Scientist: The target is a PqqD family protein from Tolumonas, with this sequence: MFLVRNPDVPSTEMKGEHVVMDLVSGKYFSLQGTAGVIWQLLSSPHTEAELVTKLAQQYQLDEANCYHDTHPFLEQLLAKGLIVQRD

The starting nanobody is: EVQLQASGGGLVQAGGSLRLSCAASGRTSSINVVAWFRQAPGKEREFVTAIDPSLGFISYTDSVKGRFTISRDNAKNTVYLEMNSLKPEDTAVYYCATPKKPPNPFAFSPEDYDYWGQGTQVTVSS

Backbone model:
Amino acid sequence: MFLVRNPDVPSTEMKGEHVVMDLVSGKYFSLQGTAGVIWQLLSSPHTEAELVTKLAQQYQLDEANCYHDTHPFLEQLLAKGLIVQRD
Amino acid sequence: EVQLQASGGGLVQAGGSLRLSCAASGRTSSINVVAWFRQAPGKEREFVTAIDPSLGFISYTDSVKGRFTISRDNAKNTVYLEMNSLKPEDTAVYYCATPKKPPNPFAFSPEDYDYWGQGTQVTVSS
């Protein structure tokens, strides 16, 4: 099960900051830090396990703790339609 | 056990700028998300912006895009709202708030927030 950005959701990058426009909710988002890295990685399809492994390696974190912090955010991105699942 | 104090409101002409502050005190170690809401006369409180510094996530309502900037000074436990290019439609009492429950970065309703500061009036004349 792969996760990837919704191609219908526009975003731009400047100096590691991603600005994401969600026209459905009438909100826009600035993604930096961990959120920015996740958004960058999801420019191509990843499984959640691949994301967690890359984040844990990049930040030198325990994978279980990284999953615990990352999973709710990914579920919200998916629920809001900012990212989508691909098989 | 968290106390929030919003300040920095005032009267400005359209096109002007203001900087609002939300200072936190008490048990501030539990504060992860801080949001700004506003309430115009006769309207419900509406979401303006929120910051989750642990994720590096900031959200804004579309109507303030490119005009408002939220930031946090970690050393002072203070969140700022820089408001530029102000319009008469921005006239409202502005409130800052933080949730008691674990933060949800997509919490855009007042019901998602448990601790509220006193409001600060922003009036933008045409």

Every structure and binding outcome here comes from computation, not from experimental measurement.

The first round is G56L in the binder's CDR2, numbering sequentially along each chain. What does the glycine touch, and what happens?

Colleague: Gly56 makes a backbone-to-backbone hydrogen bond with target Gln32. With leucine, the modelled interface deteriorates sharply, and the binder cannot be placed reliably. A greasy side chain may be ill suited to this polar target loop. Gly56 stays.

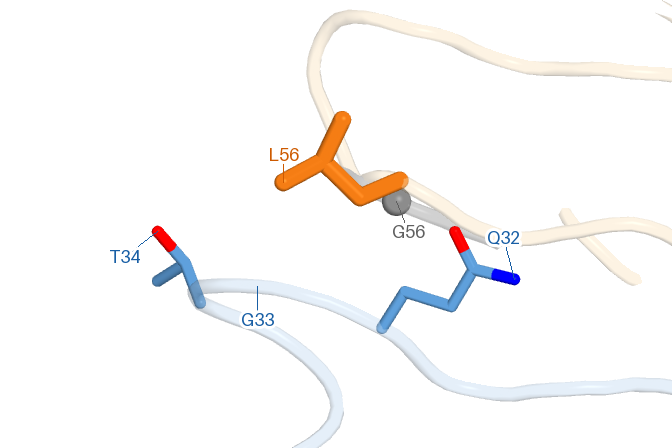
G56L near target Gln32, Gly33 and Thr34, with the old side chain in gray, the new one in orange and target residues in blue. These views use one predicted model apiece and draw its polar contacts as dashes; the discussion ignores those that don't recur across predictions.

Scientist: Next, P53L and G56D come together. Binder Pro53 has no lasting target contact, and Gly56 has that backbone bond. How do they fare?

Colleague: The pair is predicted to be helpful and enters the parent sequence, the best design so far. Leu53 makes no consistent contact either, while Asp56 keeps the bond and also rests against target Gln32. Binder Leu55 loses its backbone bond to target Thr34, and binder Thr61 loses touch with target Lys27. Aspartate plausibly suits its polar neighbour, but neither edit can take the credit alone.

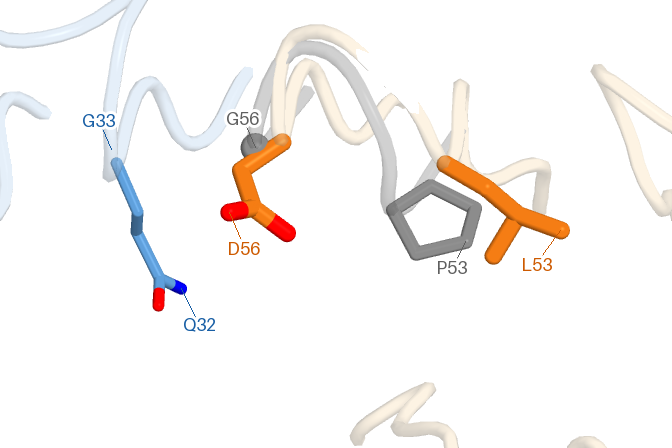
G56D and P53L, with target Gln32 and Gly33.

Scientist: What about F106L, in CDR3?

Colleague: Phe106 lies against target Phe29, Gln76, Lys80 and Leu82, where a strand meets the end of a helix. The leucine variant is far less likely to bind, by the model, and has no dependable bound position. Leucine is still hydrophobic, but perhaps lacks the reach and flat face to fill that space. The edit is dropped.

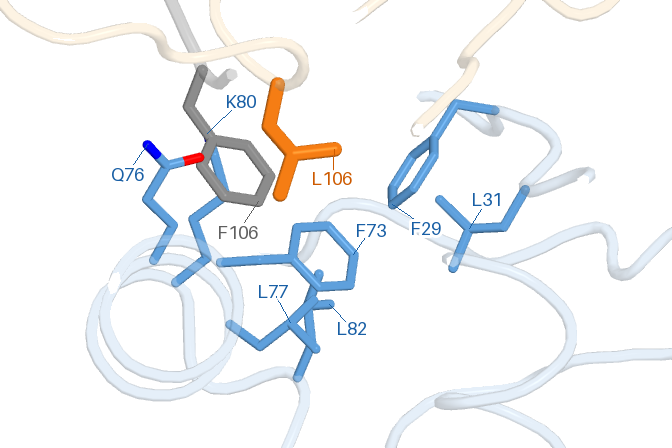
F106L among target residues including Phe29, Gln76, Lys80 and Leu82.

Scientist: S109K changes a CDR3 serine with no regular target contact. What follows?

Colleague: Predicted affinity is much lower, so Ser109 remains. The lysine does not engage the target either, and the contacts leave this result unexplained.

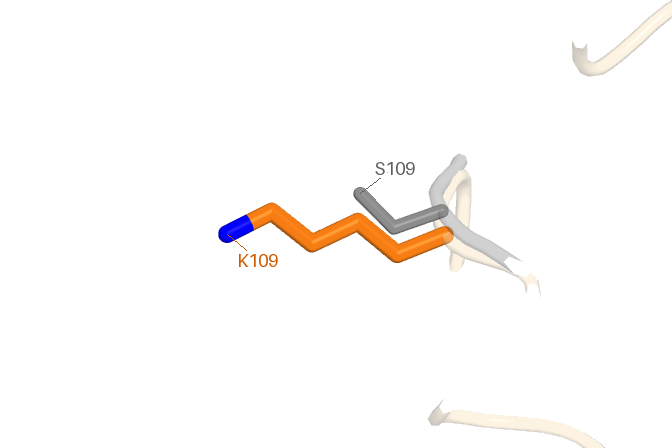
S109K, with no target residue near enough to draw.

Scientist: In CDR2, Leu55 touches target Thr34 and Phe73 and shares a backbone hydrogen bond with Ala35. What does L55M do?

Colleague: The modelled interface improves, and Met55 joins the parent sequence. Its partners are the same, so no new contact accounts for the gain. An unbranched, flexible side chain may settle more comfortably between the target helices bearing Thr34 and Phe73.

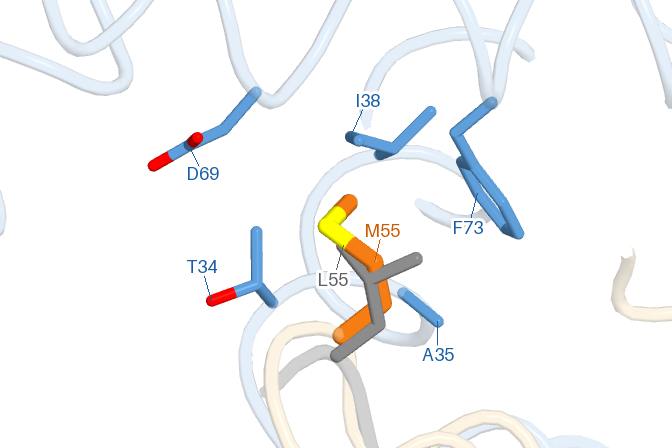
L55M beside target Thr34, Ala35, Ile38, Asp69 and Phe73.

Scientist: This round combines D56H and S59M, both in CDR2. Where do the old residues sit, and what is the result?

Colleague: Asp56 has its backbone bond to target Gln32 and touches Gln32 and Gly33, while Ser59 meets target Phe29. The combination is strongly disfavored by the calculation and is discarded. No trustworthy arrangement of the complex emerges. Methionine might crowd the target strand where serine fits, but this round cannot separate the edits.

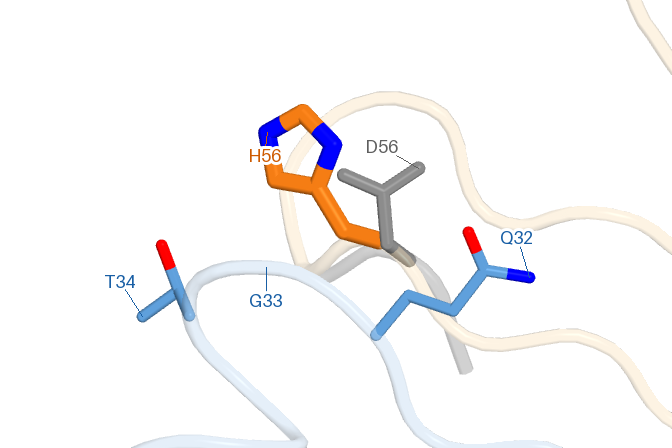
The D56H edit near target Gln32, Gly33 and Thr34.

Scientist: Now M55I with D56G. Met55 contacts target Thr34, Ala35 and Phe73, and Asp56 contacts target Gln32 and Gly33. How does that compare with the parent sequence?

Colleague: It is predicted to be very harmful, and neither edit is kept. Ile55 touches target Thr34, Ala35 and Phe73, with backbone bonds to Thr34 and Ala35. Gly56 retains only the backbone bond to target Gln32. The cause could be isoleucine's branching, the lost aspartate packing, or both.

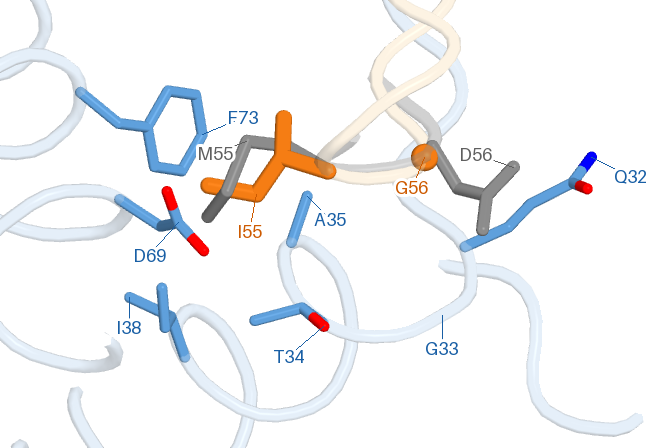
M55I and D56G, with target residues including Gln32, Thr34, Ala35 and Phe73.

Scientist: And D56Y, replacing the same aspartate beside target Gln32 and Gly33?

Colleague: That design is much less likely to bind, by the model, and its placement on the target is uncertain. As with leucine, a bulky and largely nonpolar group seems a poor match for this loop. The parent sequence keeps Asp56.

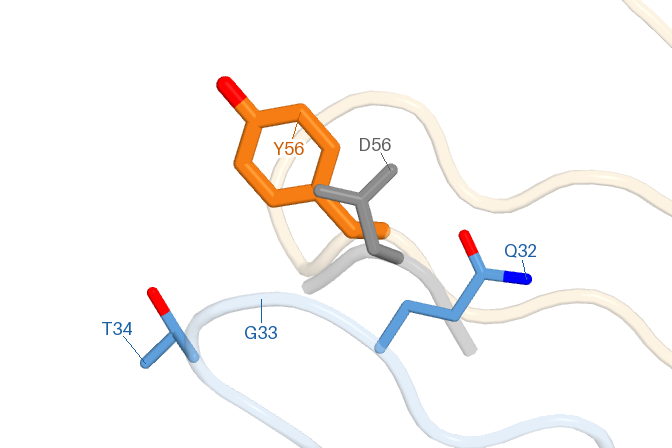
D56Y next to target Gln32, Gly33 and Thr34.

Scientist: F106G replaces the CDR3 ring that meets target Phe29, Gln76, Lys80 and Leu82. What is the prediction?

Colleague: The modelled interface deteriorates severely, and the edit is set aside. There is no reliable complex from which to read contacts. Glycine presumably leaves the ring's space empty, and it may also loosen the loop.

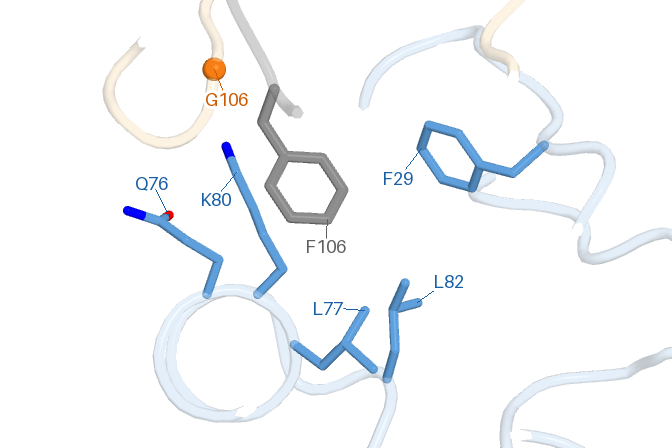
F106G laid onto the earlier design's pose, with target Phe29, Gln76, Leu77, Lys80 and Leu82.

Scientist: D52L changes a CDR2 aspartate that has no regular target contact. What comes of it?

Colleague: Predicted affinity is much higher, and Leu52 becomes part of the parent sequence. The leucine reaches target Phe73, a helix residue already touched by binder Met55 and Phe57. It probably extends that hydrophobic cluster while removing a charge that would be costly to shield from water.

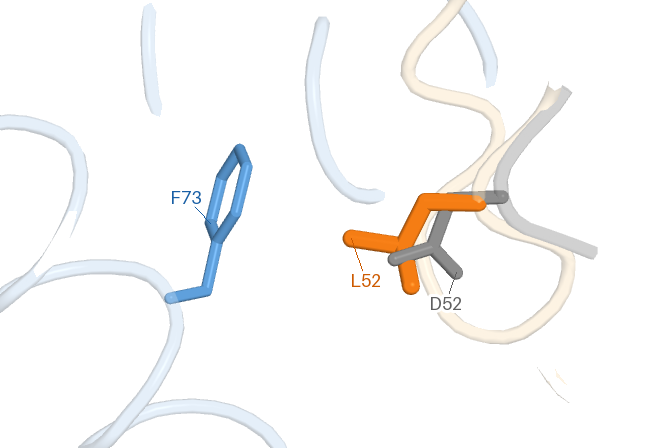
D52L with target Phe73.

Scientist: Next come M55Y in CDR2 and P103Y in CDR3. What are those positions doing now, and how does the round go?

Colleague: Met55 now nestles against target Thr34, Asp69, Thr70 and Phe73, with its backbone bond to Ala35. Pro103 only grazes target Gln76. The pair is disfavored by the calculation and is not carried forward. Tyr55 keeps the Ala35 bond, touches target Thr34, Ile38 and Phe73, and hydrogen-bonds to the backbone of Asp69 and Thr70. Tyr103 still just brushes Gln76. The new bonds may not repay the cost of fitting a rigid ring between helices, though either edit could be responsible.

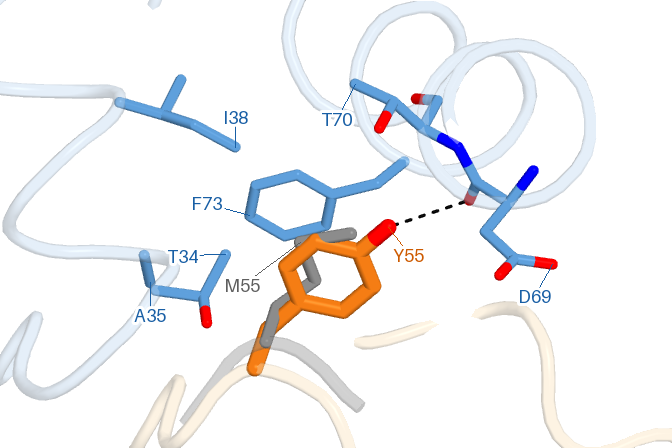
The M55Y edit among target Thr34, Ala35, Ile38, Asp69, Thr70 and Phe73.

Scientist: In CDR3, Phe108 leans on target Lys27 and Phe29. How does F108I turn out?

Colleague: It is predicted to be very harmful, so Phe108 stays. Ile108 reaches Lys27 but not Phe29. Framework contacts also disappear: binder Phe47 leaves target Lys27, and binder Asp62 and Gly66 lose their hydrogen bonds to target Gly26 and Tyr28, respectively. The ring may help seat the whole binder along this strand.

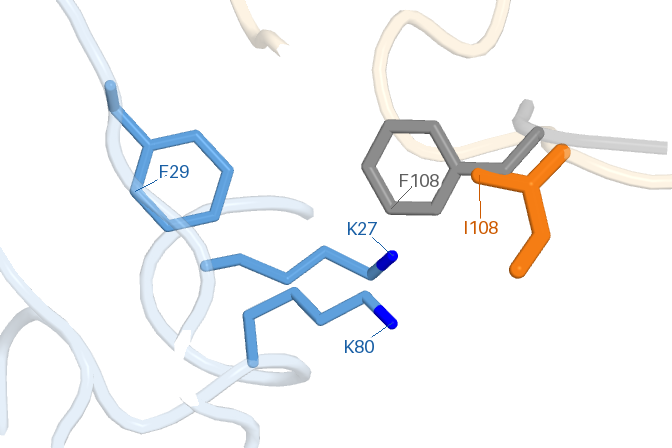
F108I with target Lys27, Phe29 and Lys80.

Scientist: What of F106I, at the position facing target Phe29, Gln76, Lys80 and Leu82?

Colleague: Predicted affinity is far lower, and the parent sequence is unchanged. Ile106 still touches Phe29 and its backbone hydrogen-bonds to Gln76 and Lys80, but the rest of the ring's packing is gone. Binder Leu52 picks up target Gln76, and binder Ser54 touches and bonds to target Asp69. Meanwhile, binder Met55 loses its bond to target Ala35, Phe57 leaves that same alanine, and binder Tyr60 stops packing against target Tyr28. This suggests that the binder shifts around the smaller side chain into a poorer fit.

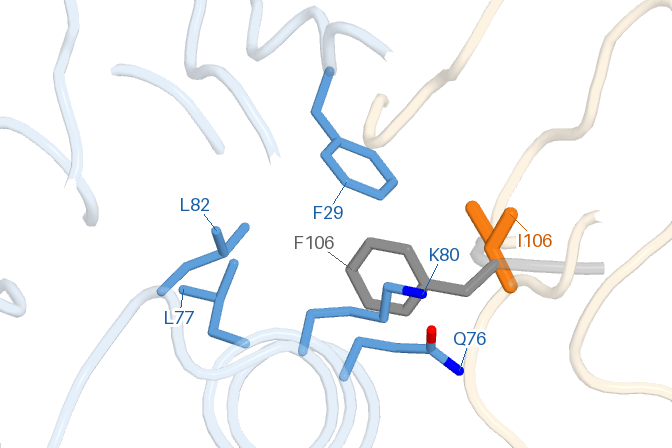
F106I facing target Phe29, Gln76, Leu77, Lys80 and Leu82.

Scientist: Now D56H appears alone. Asp56 rests against target Gln32 and shares a backbone bond with it. What does the model say?

Colleague: The edit is predicted to be harmless, but it brings no clear gain, so Asp56 is retained. His56 preserves those contacts and adds a hydrogen bond to Gln32, while binder Gly66 loses its bond to target Tyr28. A polar residue able to partner glutamine seems acceptable here, even without a negative charge. That casts suspicion on S59M in the earlier pairing, although the parent sequence has since acquired Leu52.

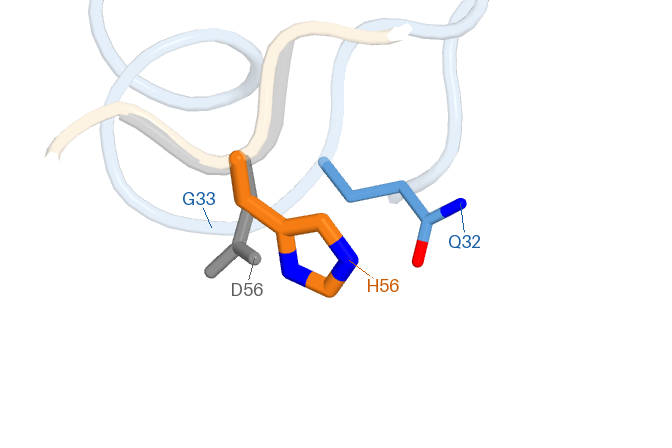
D56H beside target Gln32 and Gly33.

Scientist: M55I also gets its own round, replacing the methionine that contacts target Thr34, Ala35, Asp69, Thr70 and Phe73. What happens?

Colleague: The calculation strongly disfavors it, and Met55 remains. Ile55 touches Thr34, Ala35 and Phe73 and holds the Ala35 backbone bond, but it no longer reaches Asp69 or Thr70. A shorter side chain that branches near the backbone probably spans the gap between the helices less well. This edit could be enough to explain its earlier result with D56G.

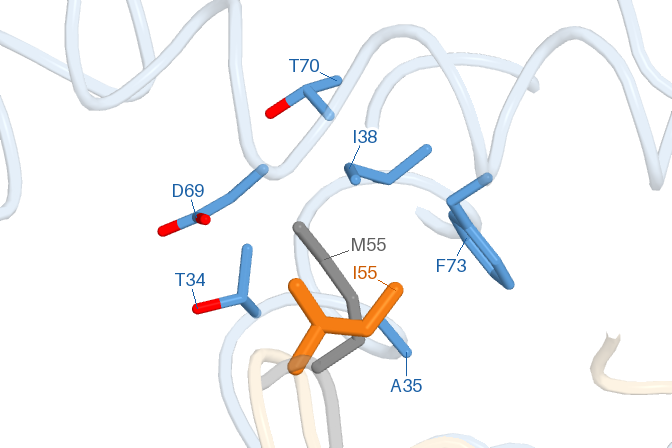
M55I among target Thr34, Ala35, Ile38, Asp69, Thr70 and Phe73.

Scientist: Pro105 in CDR3 sits against target Gln76. What is the effect of P105N?

Colleague: The modelled interface deteriorates greatly, so the proline is kept. Asn105 makes only glancing contact with Gln76, and neighbouring binder Phe106 loses target Leu82. Proline restricts the backbone, and here it may hold the loop in a shape that presents that ring to the target.

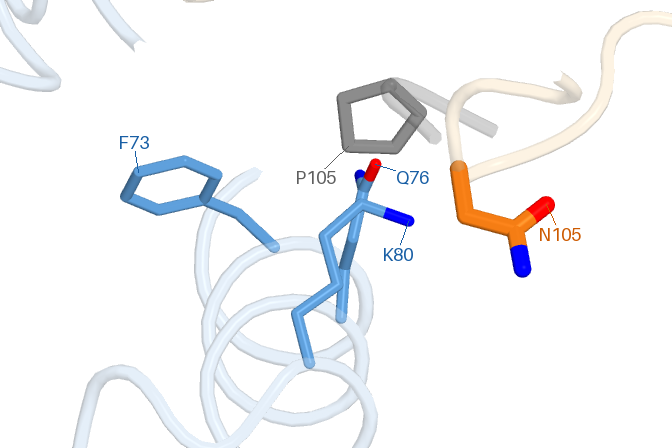
P105N near target Phe73, Gln76 and Lys80.

Scientist: F106W puts tryptophan where phenylalanine meets target Phe29, Gln76, Lys80 and Leu82. How does it do?

Colleague: It is less likely to bind, by the model, and is not adopted, though the setback is smaller than for leucine, isoleucine or glycine. Trp106 keeps Phe29, Gln76 and Lys80 and trades Leu82 for target Leu77. Binder Asp62 loses its backbone bond to target Gly26. An aromatic face appears to suit the site, but the larger ring system may not sit as neatly.

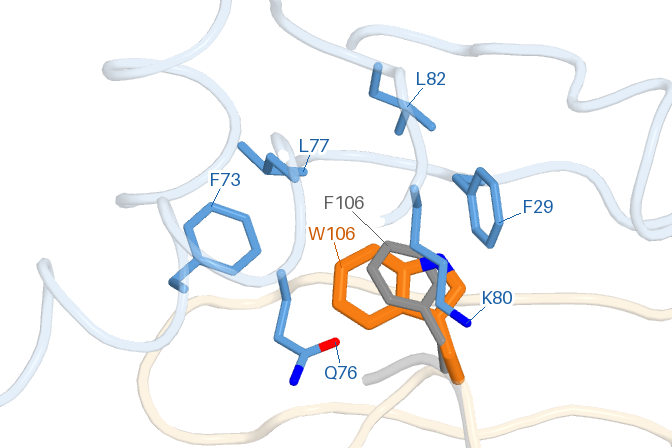
F106W with target Phe29, Phe73, Gln76, Leu77, Lys80 and Leu82.

Scientist: I58E and S59N are neighbours in CDR2. Ile58 pairs its backbone with target Ser30, and Ser59 touches target Phe29. What do they do together?

Colleague: Predicted affinity drops a long way, and both are rejected. Glu58 keeps the backbone bond, touches Ser30 and hydrogen-bonds to target Gln32, while Asn59 still meets Phe29. However, binder Gly66 loses its bond to target Tyr28, and binder Phe108 comes away from Phe29. The local gains may come at the expense of alignment along the strand, with neither edit singled out.

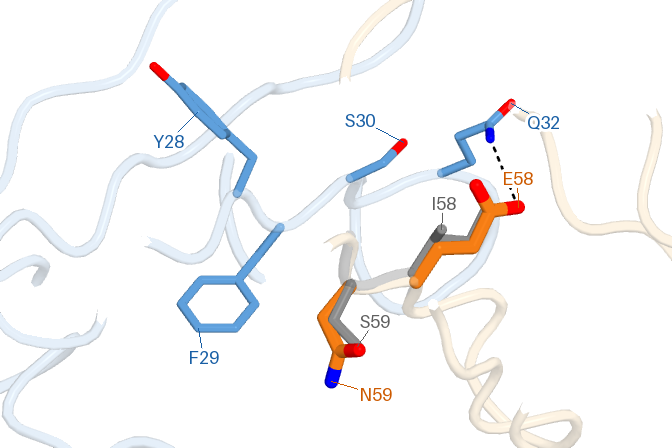
I58E and S59N alongside target Tyr28, Phe29, Ser30 and Gln32.

Scientist: And F106H with F108H? Binder Phe106 contacts target Phe29, Gln76, Lys80 and Leu82, and binder Phe108 contacts target Lys27 and Phe29.

Colleague: The pair is predicted to be very harmful and is left out. The model finds no convincing way to seat the binder. Histidine is flat but smaller and more polar, so it probably covers target Phe29 poorly. The share due to each edit is unknown.

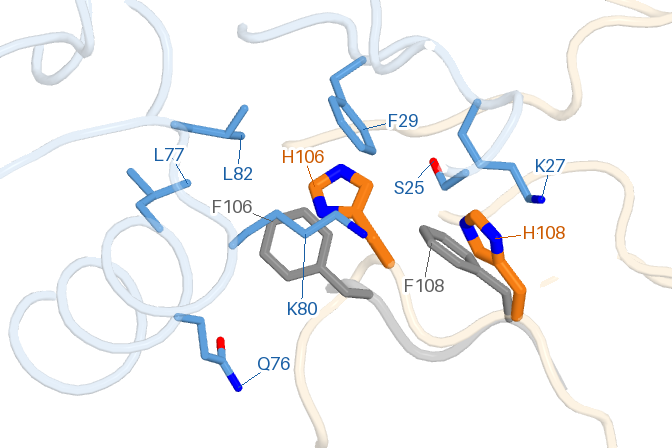
F106H and F108H laid onto the earlier design's pose, with target residues including Lys27, Phe29, Gln76, Lys80 and Leu82.

Scientist: Which design comes out best overall?

Colleague: The one carrying D52L, P53L, L55M and G56D. Its predicted affinity is much higher than that of the starting nanobody, and its interface is modelled with confidence. Its sequence is: EVQLQASGGGLVQAGGSLRLSCAASGRTSSINVVAWFRQAPGKEREFVTAILLSMDFISYTDSVKGRFTISRDNAKNTVYLEMNSLKPEDTAVYYCATPKKPPNPFAFSPEDYDYWGQGTQVTVSS

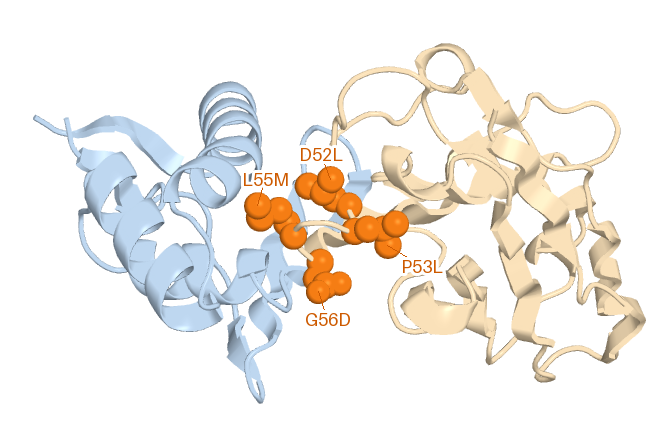
The whole final complex, with the target in pale blue, the binder in pale orange and the side chains that differ from the start as orange spheres.

Scientist: So what does this target want from a binder?

Colleague: The predictions favor backbone pairing along the target's Gly26 to Ala35 stretch, supplied by binder Met55, Asp56, Ile58, Tyr60 and Asp62, together with hydrophobic cover for target Phe29 and Phe73. Binder Phe57 touches both rings, though no edit tests it.

Near target Phe73, they favor nonpolar leucine over aspartate at binder position 52, and long, flexible methionine at 55. Beside target Gln32, position 56 accepts polar aspartate or histidine. Around target Phe29, they favor phenylalanine at binder positions 106 and 108, with Pro105 probably shaping the loop.

They argue against isoleucine at 55, leucine or tyrosine at 56, shrinking either of those CDR3 rings, enlarging the one at 106, and, for unclear reasons, lysine at 109. Ile58 and Ser59 are safest left alone, although their edits appear only in pairs. Across these predictions, added hydrogen bonds do not make up for losing well-fitted hydrophobic packing.